Nanobody mutations against a halobacterial output domain

The target is a Halobacterial output domain-containing protein from Halobacteria, or possibly one domain of it.

Target sequence: MAPSTPRDSDTSPDLLVDIVETLETHGLPSDSYQLHDAVDVEALERLLVSSAGDVEVRFTVEGIQLVVTQDGVDVLLDEPAGSPDH

Starting nanobody, numbered sequentially rather than by an antibody scheme: QLQLVESGGGLVQPGGSLRLSCEASGFAVRSRNMGWYRQAPGKQRELVAFIFVIHVEVYADSVKGRFTISRDNAKNTVYLQMNSLRPEDTAIYYCATSDYPDYHPGEEADYWGKGTPVTVSS

The predicted pose of the binder on its target:
Amino acid sequence: MAPSTPRDSDTSPDLLVDIVETLETHGLPSDSYQLHDAVDVEALERLLVSSAGDVEVRFTVEGIQLVVTQDGVDVLLDEPAGSPDH
Amino acid sequence: QLQLVESGGGLVQPGGSLRLSCEASGFAVRSRNMGWYRQAPGKQRELVAFIFVIHVEVYADSVKGRFTISRDNAKNTVYLQMNSLRPEDTAIYYCATSDYPDYHPGEEADYWGKGTPVTVSS
Repeated sequence: MAPSTPRDSDTSPDLLVDIVETLETHGLPSDSYQLHDAVDVEALERLLVSSAGDVEVRFTVEGIQLVVTQDGVDVLLDEPAGSPDH
Repeated sequence: QLQLVESGGGLVQPGGSLRLSCEASGFAVRSRNMGWYRQAPGKQRELVAFIFVIHVEVYADSVKGRFTISRDNAKNTVYLQMNSLRPEDTAIYYCATSDYPDYHPGEEADYWGKGTPVTVSS
């Protein structure tokens, strides 16, 4: 029986998709940035594999700070100070 | 002539803080991937923190949430802020970089400082 649930989303080998979806969940549409300007996803994947998950990677896309580990992609809730109301 | 000079190490009690500095000469710190490594007696040198030109930061699991790497381009210096220090953080800390634009923490660095010793002990 093929799995029909999204249980595989937390172990997906497609790190790029996980990053894009995380950013979109936090209000940043995929057409508003260029991810390769913020991070080299291929190098990030190699680093996570070669480190056996013993590292945490942090980078920022348009003011949203992401944390990537072997367990997945998260956002740090510490937003930049002085966010404008406009 | 490219040089890296670490400073800021010393003796500190558990739970304390230190800030290490790596002052670069012969290149701009904003232009290179740079890292902090440490070596405790009888152990292999290990990654502590790494910062890419594009501002991606990498931390070893053993220091995440406690240590922060940063650049100060005006002072041409890379820092390692170490908080909540533990006895197992005792080591000589080294700053490192390479000429290669794709240098990353899994590779041997071309340039190393002399190291700054950190001892965490009561």

All structures and binding effects here are computed, not measured, and may be mistaken.

How does Y59N affect the binder's recognition of the target?

Result: Predicted recognition suffers, so the starting design remains the parent sequence. In CDR2, Y59 pairs its backbone with target E56 and rests against target R58. With asparagine, the binder cannot be placed reliably, perhaps because the ring helped steady that pairing.

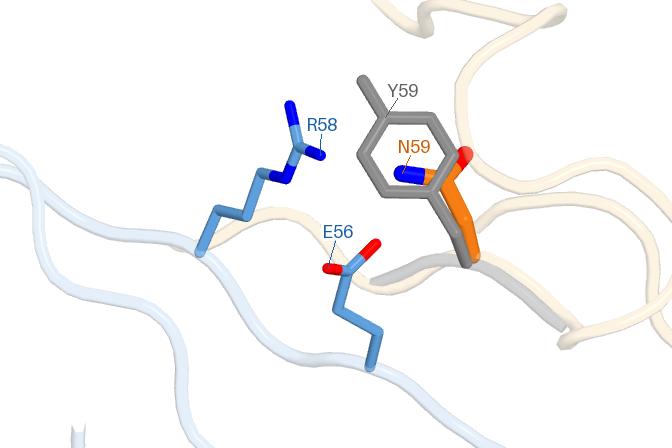
Y59N beside target E56 and R58, with the old side chain gray, the new one orange and target residues blue. In every panel, a dashed line is a polar contact in that particular model; a bond that most other predictions lack is treated as absent in the text.

Is binding lost with I54N?

Result: No, a large gain is predicted, and I54N joins the parent sequence. This CDR2 isoleucine packs against target V39, whereas asparagine only grazes target A38 and V39. A close approach of negative charges, binder D61 and target D54, also disappears. These changes do not clearly explain so large a gain.

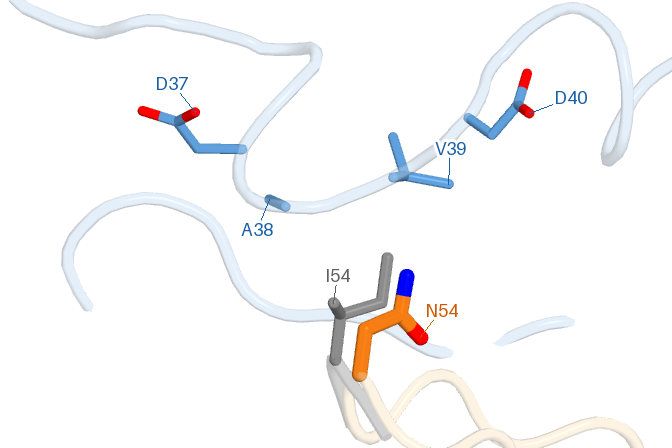
I54N with target D37, A38, V39 and D40.

What happens to binding when the binder carries E57G?

Result: Binding is expected to deteriorate, and the mutation is dropped. Either CDR2 residue hydrogen-bonds to target R58, backbone to backbone. Glycine's flexibility may make that arrangement costlier to hold.

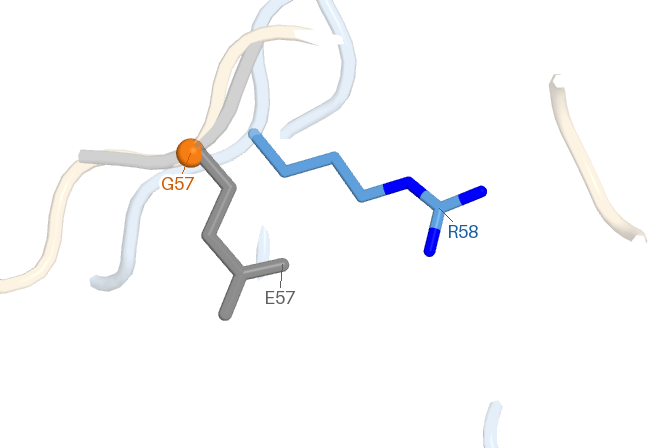
E57G beside target R58.

Is there any binding benefit from E57D?

Result: None. It is a predicted liability, so E57 stays. Aspartate keeps both the charge and the backbone bond to target R58. Like glycine, however, it generally suits a strand less well than glutamate, which could account for both steps.

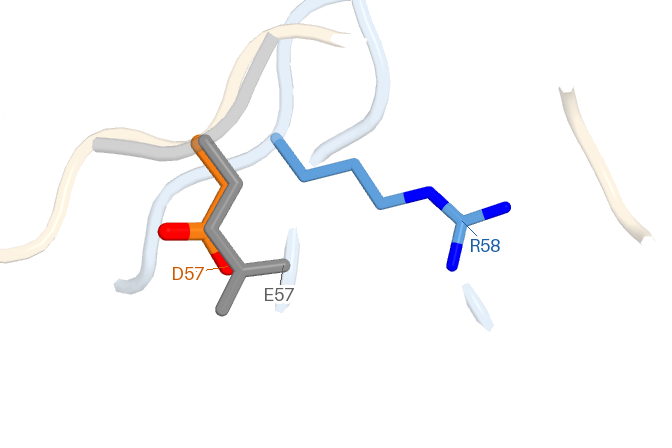
E57D beside target R58.

Suppose someone swaps in V58Y. Would that be an upgrade for binding?

Result: No, it is modelled as a severe downgrade and is discarded. V58 in CDR2 nestles among target L47, V55 and V57, where a helix meets a strand. Tyrosine yields no dependable binding arrangement, suggesting that its ring overfills this hydrophobic site.

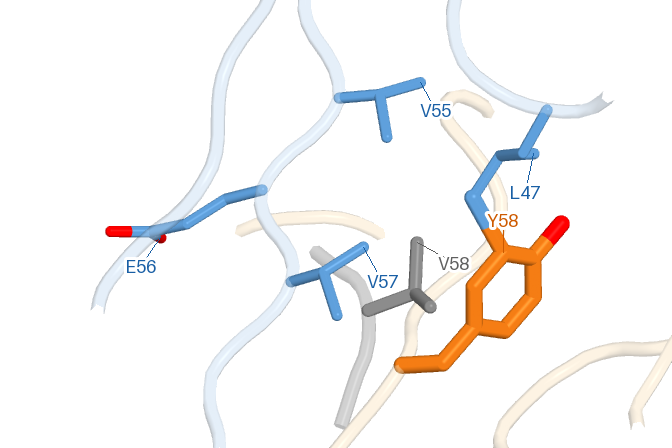
V58Y with target L47, V55 and V57.

What does H104V do to recognition of the target?

Result: Predicted recognition improves, and H104V joins I54N in the parent sequence. The CDR3 histidine only brushes target A43, while valine packs against both A43 and R46, apparently fitting that helix better. Binder K64 gains a salt bridge to target E56, and binder D102 a backbone hydrogen bond to target R46. Against this, binder Y59 stops packing on target R58, and binder D61 again nears the like-charged target D54.

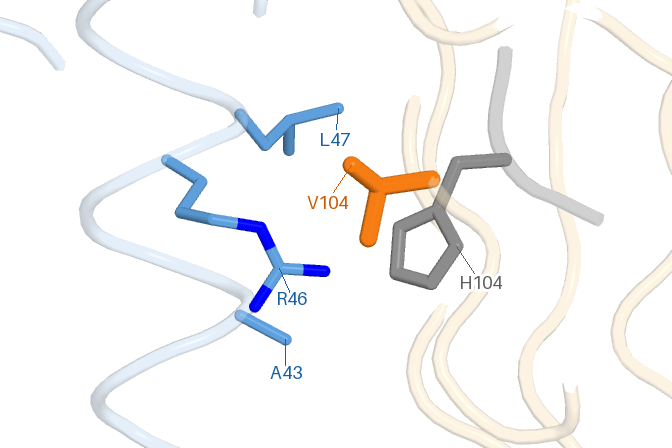
H104V with target A43, R46 and L47.

Is binding lost with V58W?

Result: Yes, predicted binding declines sharply, and V58 stays. Valine's packing against target L47, V55 and V57 gives way to a complex too uncertain to interpret. Tryptophan, larger even than tyrosine, probably has no room.

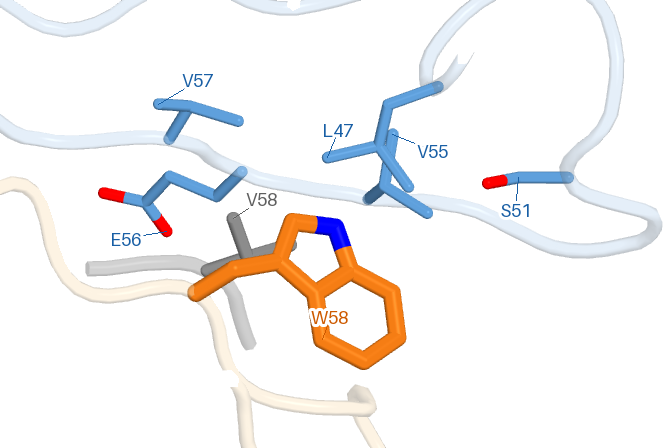
V58W with target L47, S51, V55 and V57.

What happens to binding when the binder carries E108D?

Result: Binding is expected to stay level, and the parent sequence is unchanged. Neither acidic side chain at this CDR3 position keeps in touch with the target, so the shortening plausibly matters little.

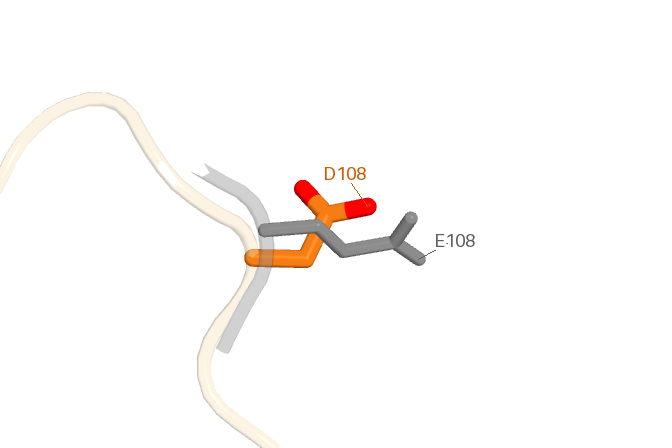
E108D, with no target residue near enough to draw.

Does V56I bring any binding benefit?

Result: None. It is a major predicted liability and is not kept. Both residues pack from CDR2 against target V39 and F59. Elsewhere, though, binder K64 loses its salt bridge to target E56, and binder V104 its packing on target A43 and R46. The extra carbon may nudge the whole binder out of position.

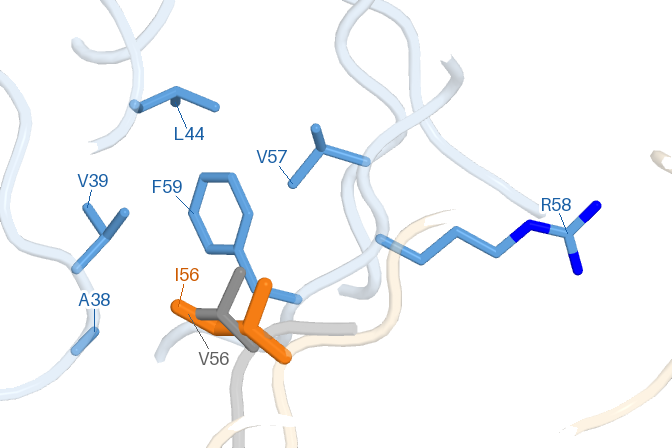
V56I amid target residues including V39, L44 and F59.

Suppose V58I is swapped in. Is that an upgrade?

Result: No, it is a steep downgrade in computed binding, so valine remains. Isoleucine still reaches target L47, V55 and V57, and binder Y59 regains its packing on target R58. But the binder loses its K64 salt bridge, its D102 backbone bond to target R46 and its V104 contact with target A43. Even a little added bulk seems to shift how it sits.

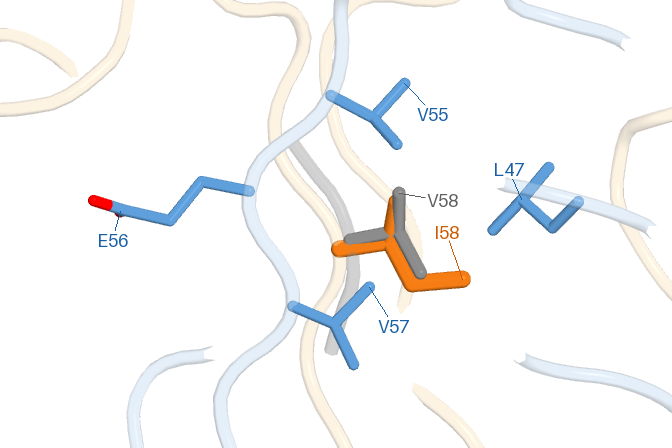
V58I with target L47, V55 and V57.

How is recognition of the target affected by V58N?

Result: Predicted recognition suffers greatly, and the mutation is set aside. No trustworthy placement emerges. Asparagine is close to valine in size, so the likely trouble is a polar amide facing the hydrophobic target residues L47, V55 and V57.

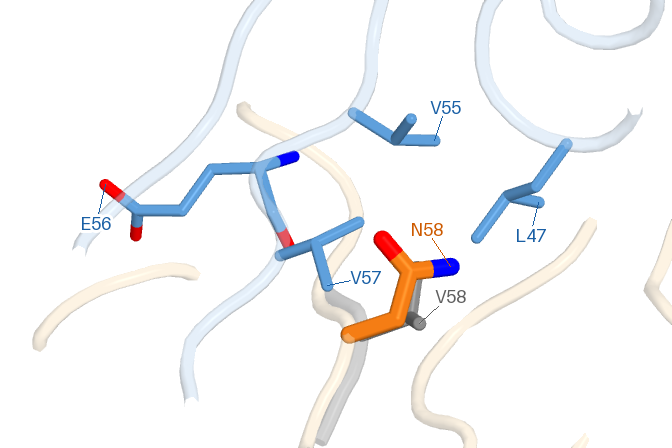
V58N with target L47, V55 and V57.

Is binding lost with D102Y?

Result: Yes, modelled binding declines, and D102 stays. The backbone hydrogen bond from this CDR3 position to target R46 survives. The cost may come from removing a negative charge beside that positive arginine.

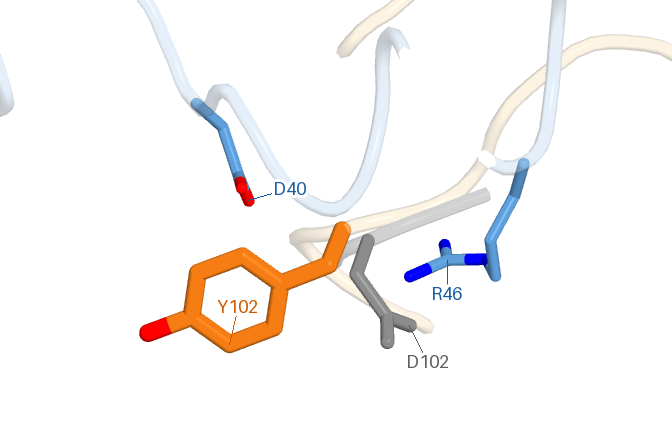
D102Y with target D40 and R46.

What happens to binding when the binder carries N54L?

Result: Binding is predicted to improve greatly, and the parent sequence now carries L54 with V104. Going into this step, asparagine hydrogen-bonds to the backbone of target A38. Leucine trades that bond for packing across target D37, A38 and V39. Binder F52 and V104 also gain contact with target L47, and binder D61 with target V55. Hydrophobicity alone cannot be the reason, since isoleucine fares poorly here. Leucine and asparagine both branch farther from the backbone than isoleucine does, so that shape may fit better, with leucine adding nonpolar surface.

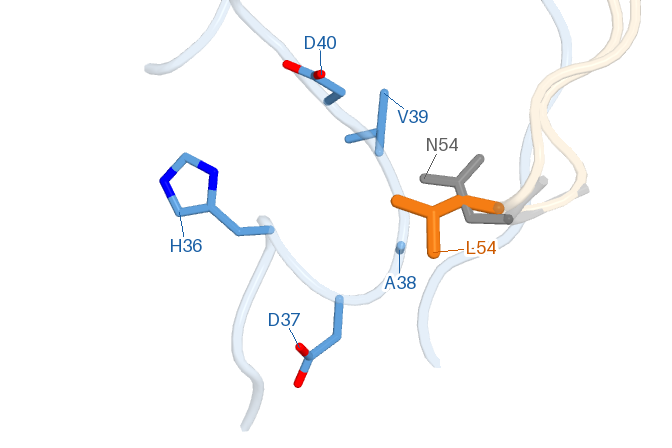
N54L with target H36 through D40.

Is there any binding benefit from F50W?

Result: None. It is a computed liability and is dropped. F50 in CDR2 lightly touches target L47, while tryptophan makes no lasting contact. A salt bridge that the parent sequence forms between binder D102 and target R46 also goes, possibly because the larger ring disturbs CDR3.

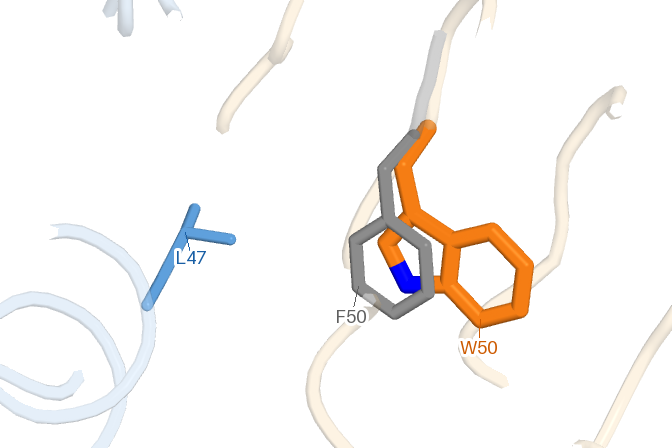
F50W beside target L47.

Suppose someone swaps in R30S. Would binding be upgraded?

Result: No, the prediction is more of a wash, and R30 stays. This CDR1 position has no consistent contact with the target as either arginine or serine.

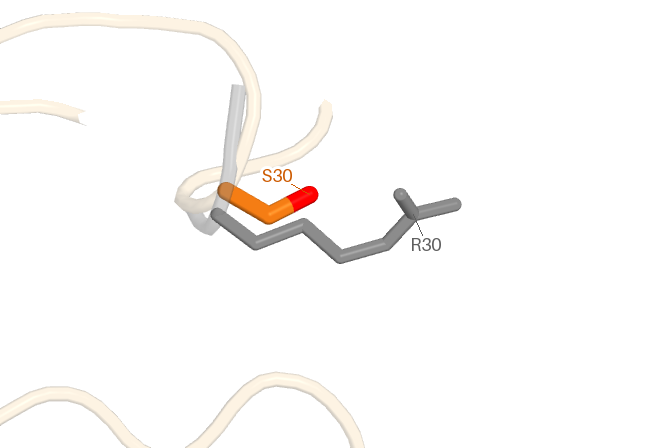
R30S, with no target residue near enough to draw.

What effect does V104F have on recognition?

Result: Predicted recognition suffers badly, so V104 is retained. Phenylalanine meets the same target residues, A43, R46 and L47. However, binder F52 loses target L47, and binder D61 draws away from target D54 and V55. The ring may prop the binder away from the surface, which would also fit histidine's weaker showing here.

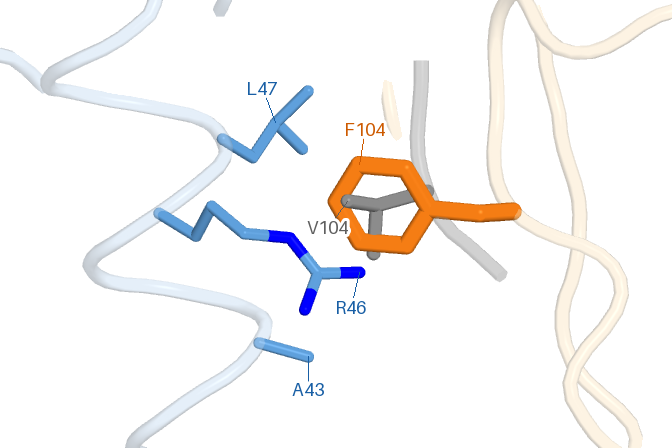
V104F with target A43, R46 and L47.

Is binding lost with E108D, now that the parent sequence carries L54?

Result: No, predicted binding is preserved at about the same level, and E108 stays. As before, neither residue holds a contact with the target.

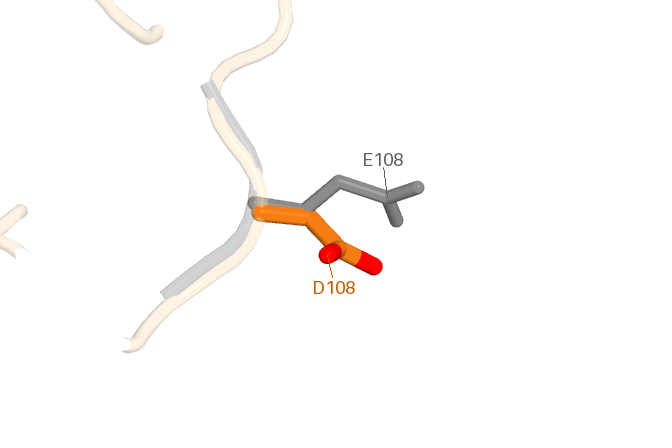
E108D, again with no target residue close enough to show.

The best design overall carries I54L/H104V relative to the start and is predicted to bind far better: QLQLVESGGGLVQPGGSLRLSCEASGFAVRSRNMGWYRQAPGKQRELVAFIFVLHVEVYADSVKGRFTISRDNAKNTVYLQMNSLRPEDTAIYYCATSDYPDYVPGEEADYWGKGTPVTVSS

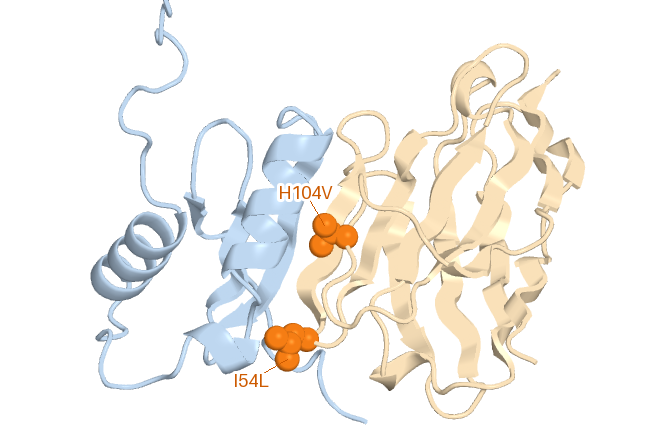
The final complex, with the target pale blue, the binder pale orange and side chains that differ from the start as orange spheres.

What does this target want from a binder?

The predictions favor backbone pairing along the target's strand and adjoining loop, with binder E57, Y59 and D61 bonding to target R58, E56 and D54 respectively. Side chains matter even here: glutamate is preferred to glycine or aspartate at binder position 57, and tyrosine to asparagine at 59.

Around that pairing, they favor closely fitted aliphatic side chains. The binder does best with leucine at 54 against target D37 to V39, valine at 56 against target V39 and F59, valine at 58 against target L47, V55 and V57, and valine at 104 against target A43, R46 and L47. Binder F52 and P105 add packing on target L47. Salt bridges complete the modelled interface, from binder K64 to target E56 and from binder D102 and E107 to target R46.

On the binder, the predictions argue against extra bulk at 50, 56 or 58, asparagine at 58, isoleucine at 54, rings at 104 and trading the acid at 102 for tyrosine. The mutations tried at 30 and 108, which lack steady target contacts, make little predicted difference.